The starting design is a 67-residue helical minibinder that sits against a bacterial helicase, touching mostly the target's loops. All structures and outcomes here come from computational prediction, and none has been measured in an experiment.

Target sequence: MGNNEVYLDLETQDIIGEKELRISVACIFKNGYKVFMENEIESLLDELFSSSLVIGFNLFDFDYKVLGAYTEKDLYKFPTIDMLREIKKVLGFRISLNNLAKANLDKQKLGSGLDAVRFWKEGNIEKLIEYCIRDVEVTKDIYQLGKKQGFLYYIERGSNGEKKKVSVKW

Starting binder sequence: MTLEEILRKIWDPNNAEPEAIAERYLEVVGADSEEARKAAKELKAALIKNQPDDFEELLRYVREAMQ

Co-folded model of the target and the binder:
């Protein structure tokens, strides 16, 4: 591999509230998996800004908004592939990462971002890290599959499990 | 009207965008109160993180986020 890509996923300490959401854990894949707690986000940012491309799912509407409280740098100008945004450009609507994982892989996510918030509040950091690493793994596998074949499957809402294709260019 | 009853009225598999769901929430409960507008904003925020692909997911995500 000649490129220096990084796959990113963040989990937060809460879902909604009156203040900015705080990071509970961040996970990347960049020549291996790495985990960063909230007090290590400066190191996470160093990894992101030394990469050639940040790849993720829902980055612009979630992860980069959360990271905005931790840096003065403009993440929105950094080379990025947000798979949700790219898929929405083609379909005209959003599809979850769980849907894509079910439709394309023999893997499913362990839960939702709400499970991650619960793990954080319960102090179950081991499960939180496992969940976050799993999301990065699924993100990476979906990206690489789409890059290789030029499309992904998804499960049509309101169907009886029928799969459809979405063309992807990344 | 219960939260579940509201969500059943607003769920549409053909239009499940977080903003669309929040708009339909206001149509059902009435947009006149600040409480309703705040609830719609919180509903949208919860669904941006967790895109529901069926009614069971919508109900679970909203219940967990707004409790």
């Amino acid at each position: 591999m000649g490129n220096n890509e990084v796959y990113l996923d963040l989990e937060t300490q809460d879902i909604i509230g009156e203040k900015e959401l705080r990071i509970s854990v961040a996970c990347i894949f960049k020549n291996g998996y790495k985990v960063f707690m909230e007090n290590e986000i400066e190191s996470l940012l160093d990894e992101l800004f030394s990469s050639s491309l940040v790849i993720g799912f829902n980055l612009f509407d979630f992860d980069y908004k959360v990271l905005g409280a931790y840096t003065e740098k403009d993440l929105y100008k950094f080379p990025t592939i947000d798979m949700l945004r790219e898929i929405k450009k083609v379909l005209g609507f959003r599809i979850s990462l769980n849907n894509l994982a079910k439709a394309n892989l023999d893997k499913q996510k362990l839960g939702s971002g709400l499970d991650a918030v619960r793990f954080w509040k319960e102090g179950n950091i081991e499960k939180l890290i496992e969940y976050c690493i799993r999301d990065v793994e699924v993100t990476k596998d979906i990206y690489q599959l789409g890059k290789k074949q030029g499309f992904l499957y998804y499960i049509e809402r309101g169907s009886n499990g029928e799969k459809k294709k979405v063309s992807v260019k990344w | 009207m219960t939260l579940e009853e509201i969500l059943r009225k607003i769920w549409d598999p053909n239009n499940a965008e977080p903003e669309a769901i929040a708009e339909r929430y206001l149509e059902v409960v009435g947009a006149d109160s600040e409480e309703a507008r705040k609830a719609a904003k919180e509903l949208k925020a919860a669904l941006i993180k967790n895109q529901p692909d069926d009614f069971e997911e919508l109900l679970r995500y909203v219940r967990e986020a707004m409790q």

In the loop before binder helix 2, P13 and A16 lie against target R157, while binder E17 forms a salt bridge with target K88. Binder P18, at the start of that helix, rests on target R94. From helix 3, E42 touches target I16, the backbone of I48 hydrogen-bonds to target N58 and R94, and K49 pairs with target E11. In the next binder loop, N50, Q51 and D53 hydrogen-bond to target G113, R94 and S96, respectively. Helix 4 sets Y61 and E64 against target L114.

Each candidate is compared with its parent, the best design up to that point.

## Candidate 1: E17D

E17D scores above the starting design and becomes the parent. Like glutamate, aspartate pairs with target K88, touches target F93 and R94, and hydrogen-bonds to the R94 backbone. The shorter acid may make these interactions with less flexibility to give up. The contacts themselves show no gain, however, and binder Q51 even loses its hydrogen bond to target R94.

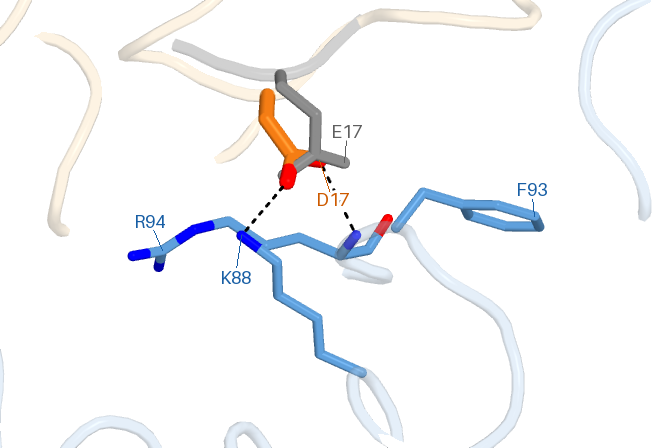
E17D is shown with the old side chain in gray, the new one in orange, and target K88, F93 and R94 in blue. Dashes in these pictures mark polar contacts in a single prediction; the text follows the consensus of the predictions, so the two can differ.

## Candidate 2: P13V+D53S

The calculation strongly disfavors P13V+D53S, and the parent stays. In the parent, both residues engage target R157: P13 leans on it, and D53 forms a salt bridge with it while hydrogen-bonding to target S96. The candidate cannot be placed reliably on the target. Valine may loosen a loop that proline restrains, and serine lacks the charge to pair with arginine, but either change could be responsible.

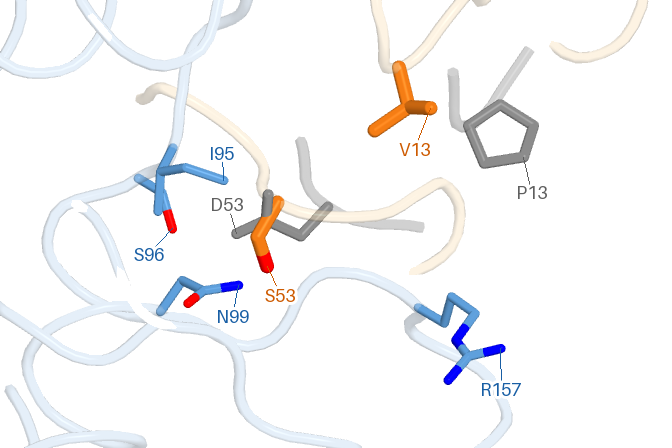
P13V and D53S are shown with target I95, S96, N99 and R157.

## Candidate 3: A46I+I48M

A46I+I48M scores about level with the parent and is not kept. In helix 3, isoleucine makes firmer contact with target I16, which A46 only grazes. Methionine keeps the backbone hydrogen bond to target N58 and reaches target D61. Losses elsewhere, including the salt bridge from binder D53 to target R157, may offset the added packing.

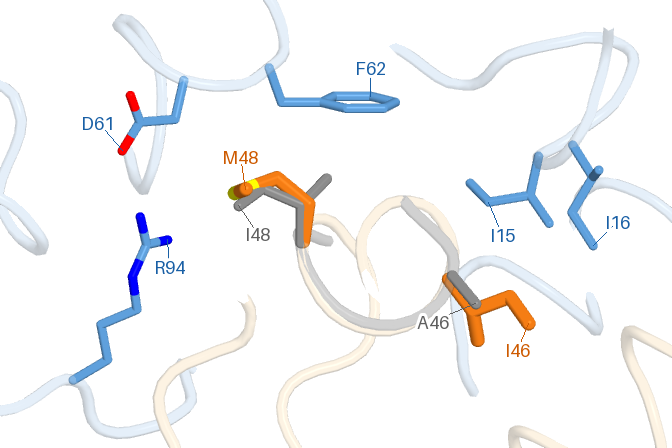
A46I and I48M appear with target I15, I16, D61, F62 and R94.

## Candidate 4: P13V+D53K

P13V+D53K scores far below the parent and is dropped. No dependable binding arrangement emerges. The proline that touches target R157 is gone, and a positive side chain replaces the acid paired with that arginine. Repulsion is plausible, but P13V is shared with candidate 2 and could account for both results.

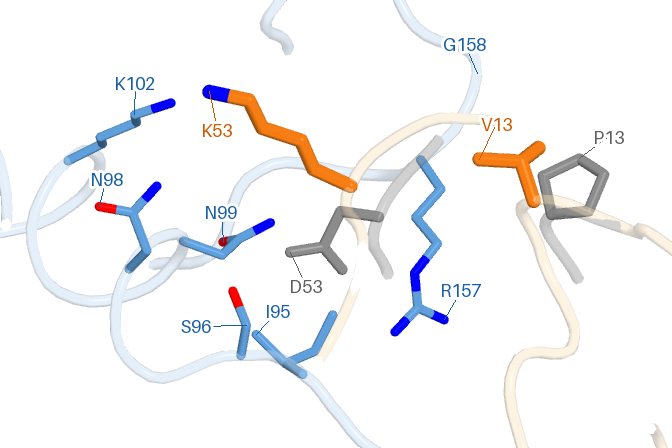
P13V+D53K is laid onto the parent's pose, near target S96, N99, R157 and G158.

## Candidate 5: Q51E

Q51E is strongly disfavored by the calculation, so glutamine stays. Glutamate still lies against target R94 and S96 and adds a salt bridge to R94, while binder D53 loses its bridge to target R157. That loss also occurs in candidate 3 with no net penalty, so the contacts do not fully explain the drop. Stripping water from another charge in this loop may cost more than the new pairing returns.

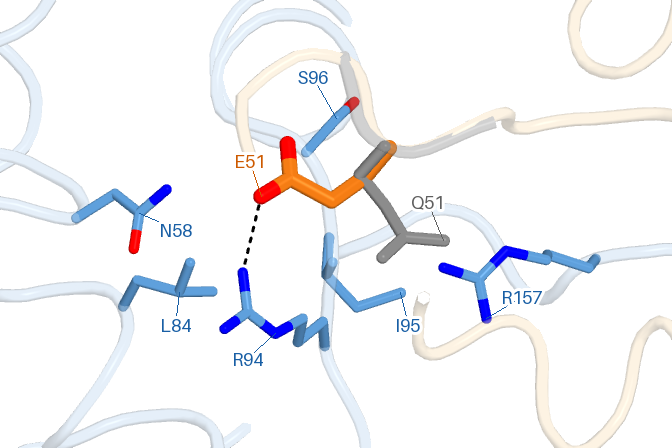
Q51E is shown among target N58, R94, I95, S96 and R157.

## Candidate 6: D17K

With D17K, the design scores far below the parent, which is retained. The prediction finds no trustworthy placement for the binder. The parent's aspartate pairs with target K88 and accepts a hydrogen bond from the target R94 backbone. Lysine can fill neither role and probably repels these basic residues.

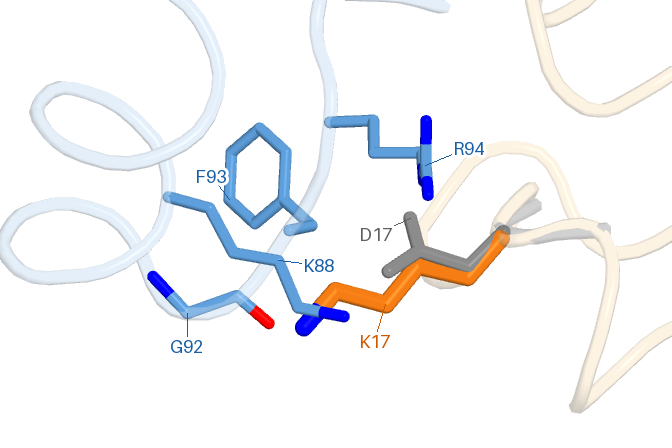
D17K is overlaid on the parent's pose beside target K88, G92, F93 and R94.

## Candidate 7: I48K+D53Y

The pair I48K+D53Y is heavily disfavored and is discarded. Its position on the target is too uncertain to read contacts from. Tyrosine removes the charge that pairs with target R157 and adds bulk near target S96. Binder I48 bonds to target N58 through its backbone, which lysine could also do, though a charge may be unwelcome there. The two effects cannot be separated.

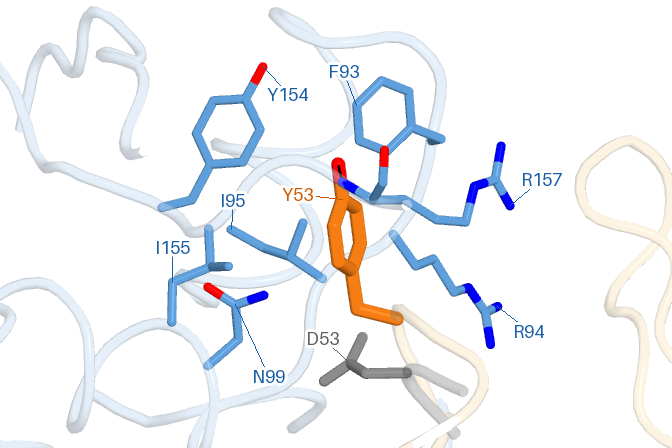
D53Y is shown with target F93, R94, I95, N99 and R157.

## Candidate 8: E19K

E19K scores below the parent and is not carried forward. In helix 2, E19 sits near the like-charged target D61, so reversing its charge might seem helpful. Yet the lysine finds no lasting partner on the target. The contacts leave the decline unexplained, although a positive charge may be poorly suited to the neighborhood of target R94.

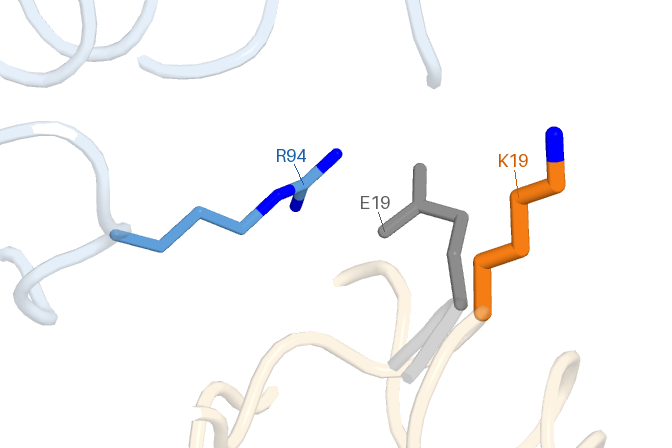
E19K is shown with target R94.

## Candidate 9: D17N

The change D17N scores far below the parent, and aspartate remains. Asparagine still touches target R94 but loses the hydrogen bond to its backbone, the salt bridge to target K88 and the contact with target F93. Binder P18, Q51 and D53 also lose contacts. Since asparagine is nearly the same size as aspartate, the negative charge appears to be what this site needs.

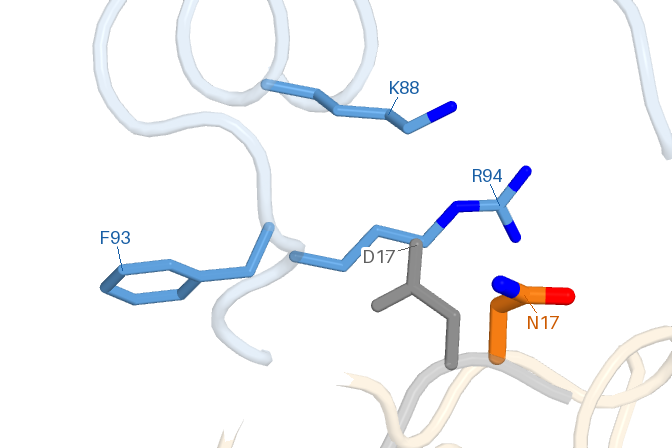
D17N appears beside target K88, F93 and R94.

## Candidate 10: A45Q

A45Q is favored by the calculation and joins E17D in the parent. Alanine only brushes target I15 and I16. Glutamine extends from helix 3 to lie along I16 and hydrogen-bond to the backbone of target G17. It probably suits this target loop because it offers both a nonpolar stem for the isoleucine and an amide for the exposed backbone.

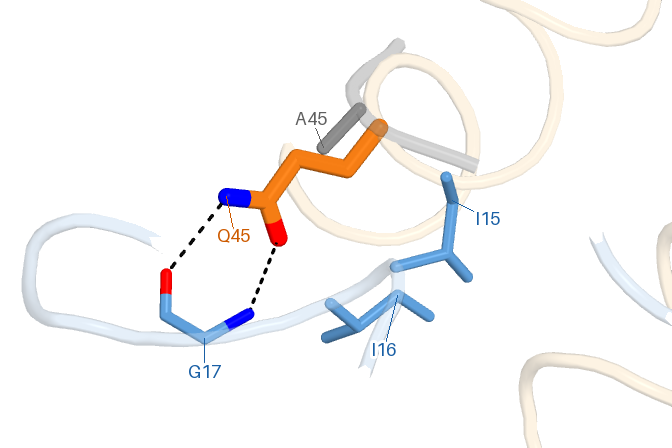
A45Q is shown with target I15, I16 and G17.

## Candidate 11: P18I

P18I scores far below the parent and is set aside. Proline sits against target R94, whereas isoleucine scarcely reaches it. Binder D17 also loses its hydrogen bond to the R94 backbone, and binder P13 and D53 lose contacts with target R157. Proline may fix the start of helix 2 in a shape that positions the preceding loop.

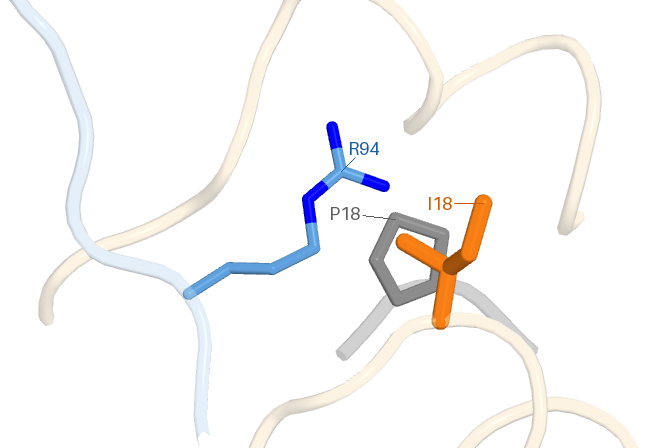
P18I is shown next to target R94.

## Candidate 12: A46L+Y61F

A46L+Y61F scores above the parent, and both changes are carried forward. Where alanine hardly meets the target, leucine spans target I16 and L114, linking nonpolar residues on separate loops. In helix 4, phenylalanine keeps tyrosine's contact with target L114 but not with target S112. The added hydrophobic packing is a plausible source of the gain, though neither change is tested alone.

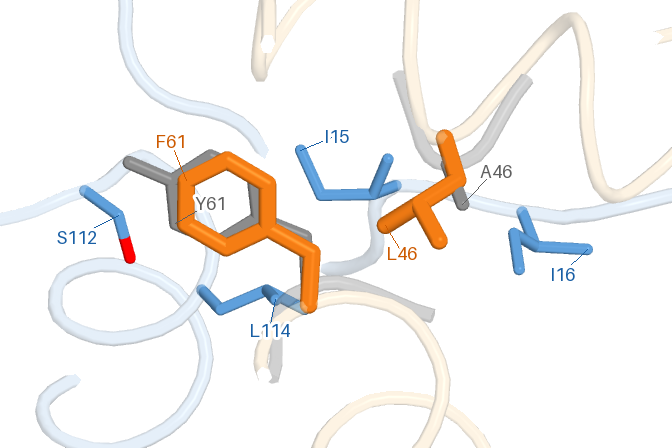
A46L and Y61F appear with target I15, I16, S112 and L114.

## Candidate 13: R63E

R63E scores about the same as the parent and is not adopted. Neither arginine nor glutamate at this helix 4 position makes a persistent contact with the target, which probably explains why even a charge reversal matters so little.

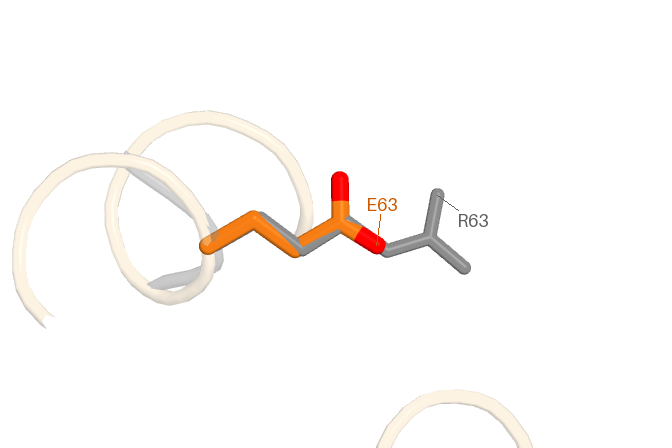
R63E is shown with no target residue close enough to be drawn.

## Candidate 14: F61S

F61S is neither favored nor disfavored, and the parent keeps phenylalanine. Serine gives up most of the ring's contact with target L114, but binder E64 and A65 now meet that leucine. These helix 4 neighbors may compensate, and an aromatic ring at binder position 61 appears dispensable.

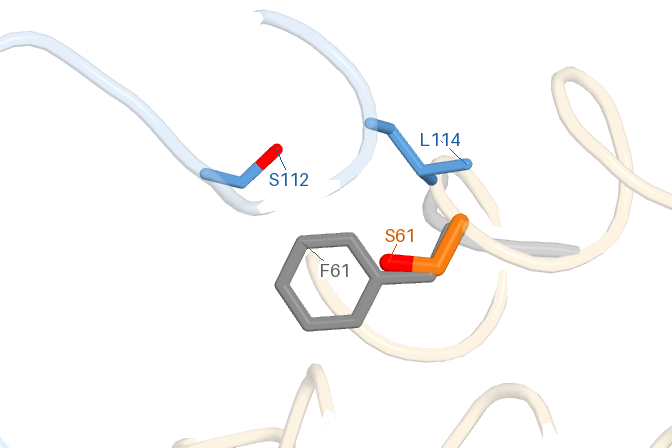
F61S is shown with target S112 and L114.

## Candidate 15: P18Y

The calculation strongly disfavors P18Y, so proline stays. Tyrosine still rests on target R94, but binder D17 loses its salt bridge to target K88, and binder W11 and A16 lose contact with target R157. As with isoleucine, replacing proline disturbs the neighboring acid. This suggests that proline's backbone shape matters beyond its contact with R94.

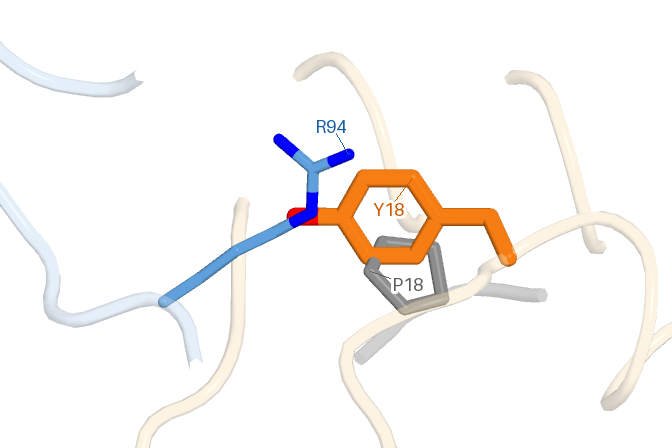
P18Y appears beside target R94.

## Candidate 16: E64S

E64S scores on a par with the parent, which is unchanged. Glutamate and serine both only skim target L114, so shortening this side chain and removing its charge seems to take little from the interface.

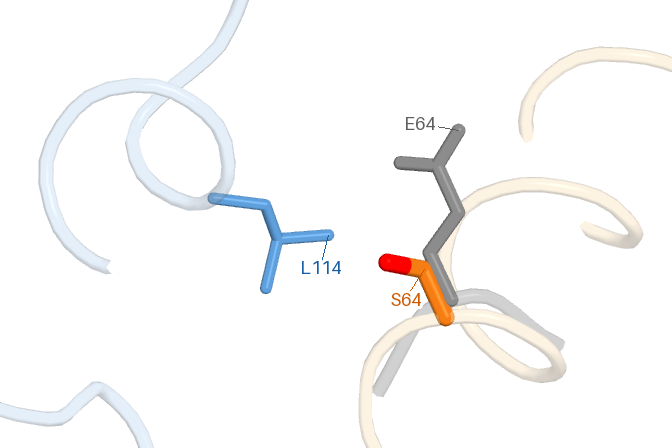
E64S is shown with target L114.

## Candidate 17: D17E+N50V

D17E+N50V scores roughly even with the parent and is not kept. Glutamate preserves the salt bridge to target K88 and the hydrogen bond to the target R94 backbone, and it also touches target F93. Valine trades asparagine's hydrogen bond to the target G113 backbone for contact with target L114. Given candidate 1, valine may be offsetting a cost of the longer acid, or both changes may be neutral in this parent.

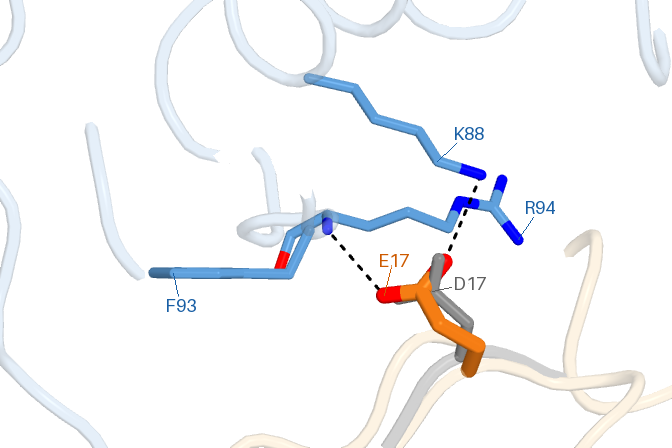
D17E is shown with target K88, F93 and R94.

## What this target wants from a binder

The best design is candidate 12, which carries E17D+A45Q+A46L+Y61F. It scores far above the starting design, and its interface is predicted with confidence.

Final binder sequence: MTLEEILRKIWDPNNADPEAIAERYLEVVGADSEEARKAAKELKQLLIKNQPDDFEELLRFVREAMQ

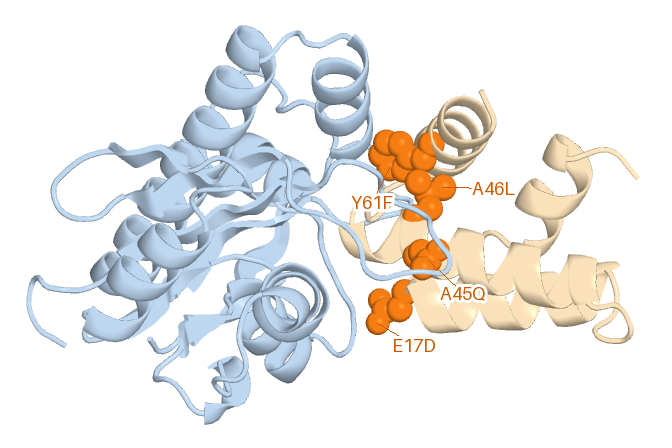
The whole final complex is shown with the target in pale blue, the binder in pale orange, and side chains that differ from the start as orange spheres.

The predictions are most demanding around the target's basic residues K88, R94 and R157. They favor an acid at binder position 17, with aspartate ahead in the direct comparison, followed by proline at 18. They also prefer glutamine to glutamate at binder position 51. Keeping binder P13 and D53 against target R157 is favored, although their separate contributions are unresolved.

Along helix 3, the predictions favor side chains long enough to reach the loop around target I16: glutamine at 45 for packing and a hydrogen bond to the backbone, and leucine at 46, introduced together with phenylalanine at 61, for hydrophobic contact extending to target L114. Binder K49 retains its salt bridge to target E11, but its importance is untested. Helix 4 is more tolerant, accepting serine at 61 or 64 and glutamate at 63.

The changes to avoid, by these calculations, are neutralizing or reversing the charge at binder position 17, replacing P18, and putting lysine at 19 or glutamate at 51. A new salt bridge or the removal of a like charge does not by itself improve predicted binding, so each change is best judged together with what happens to its neighbors.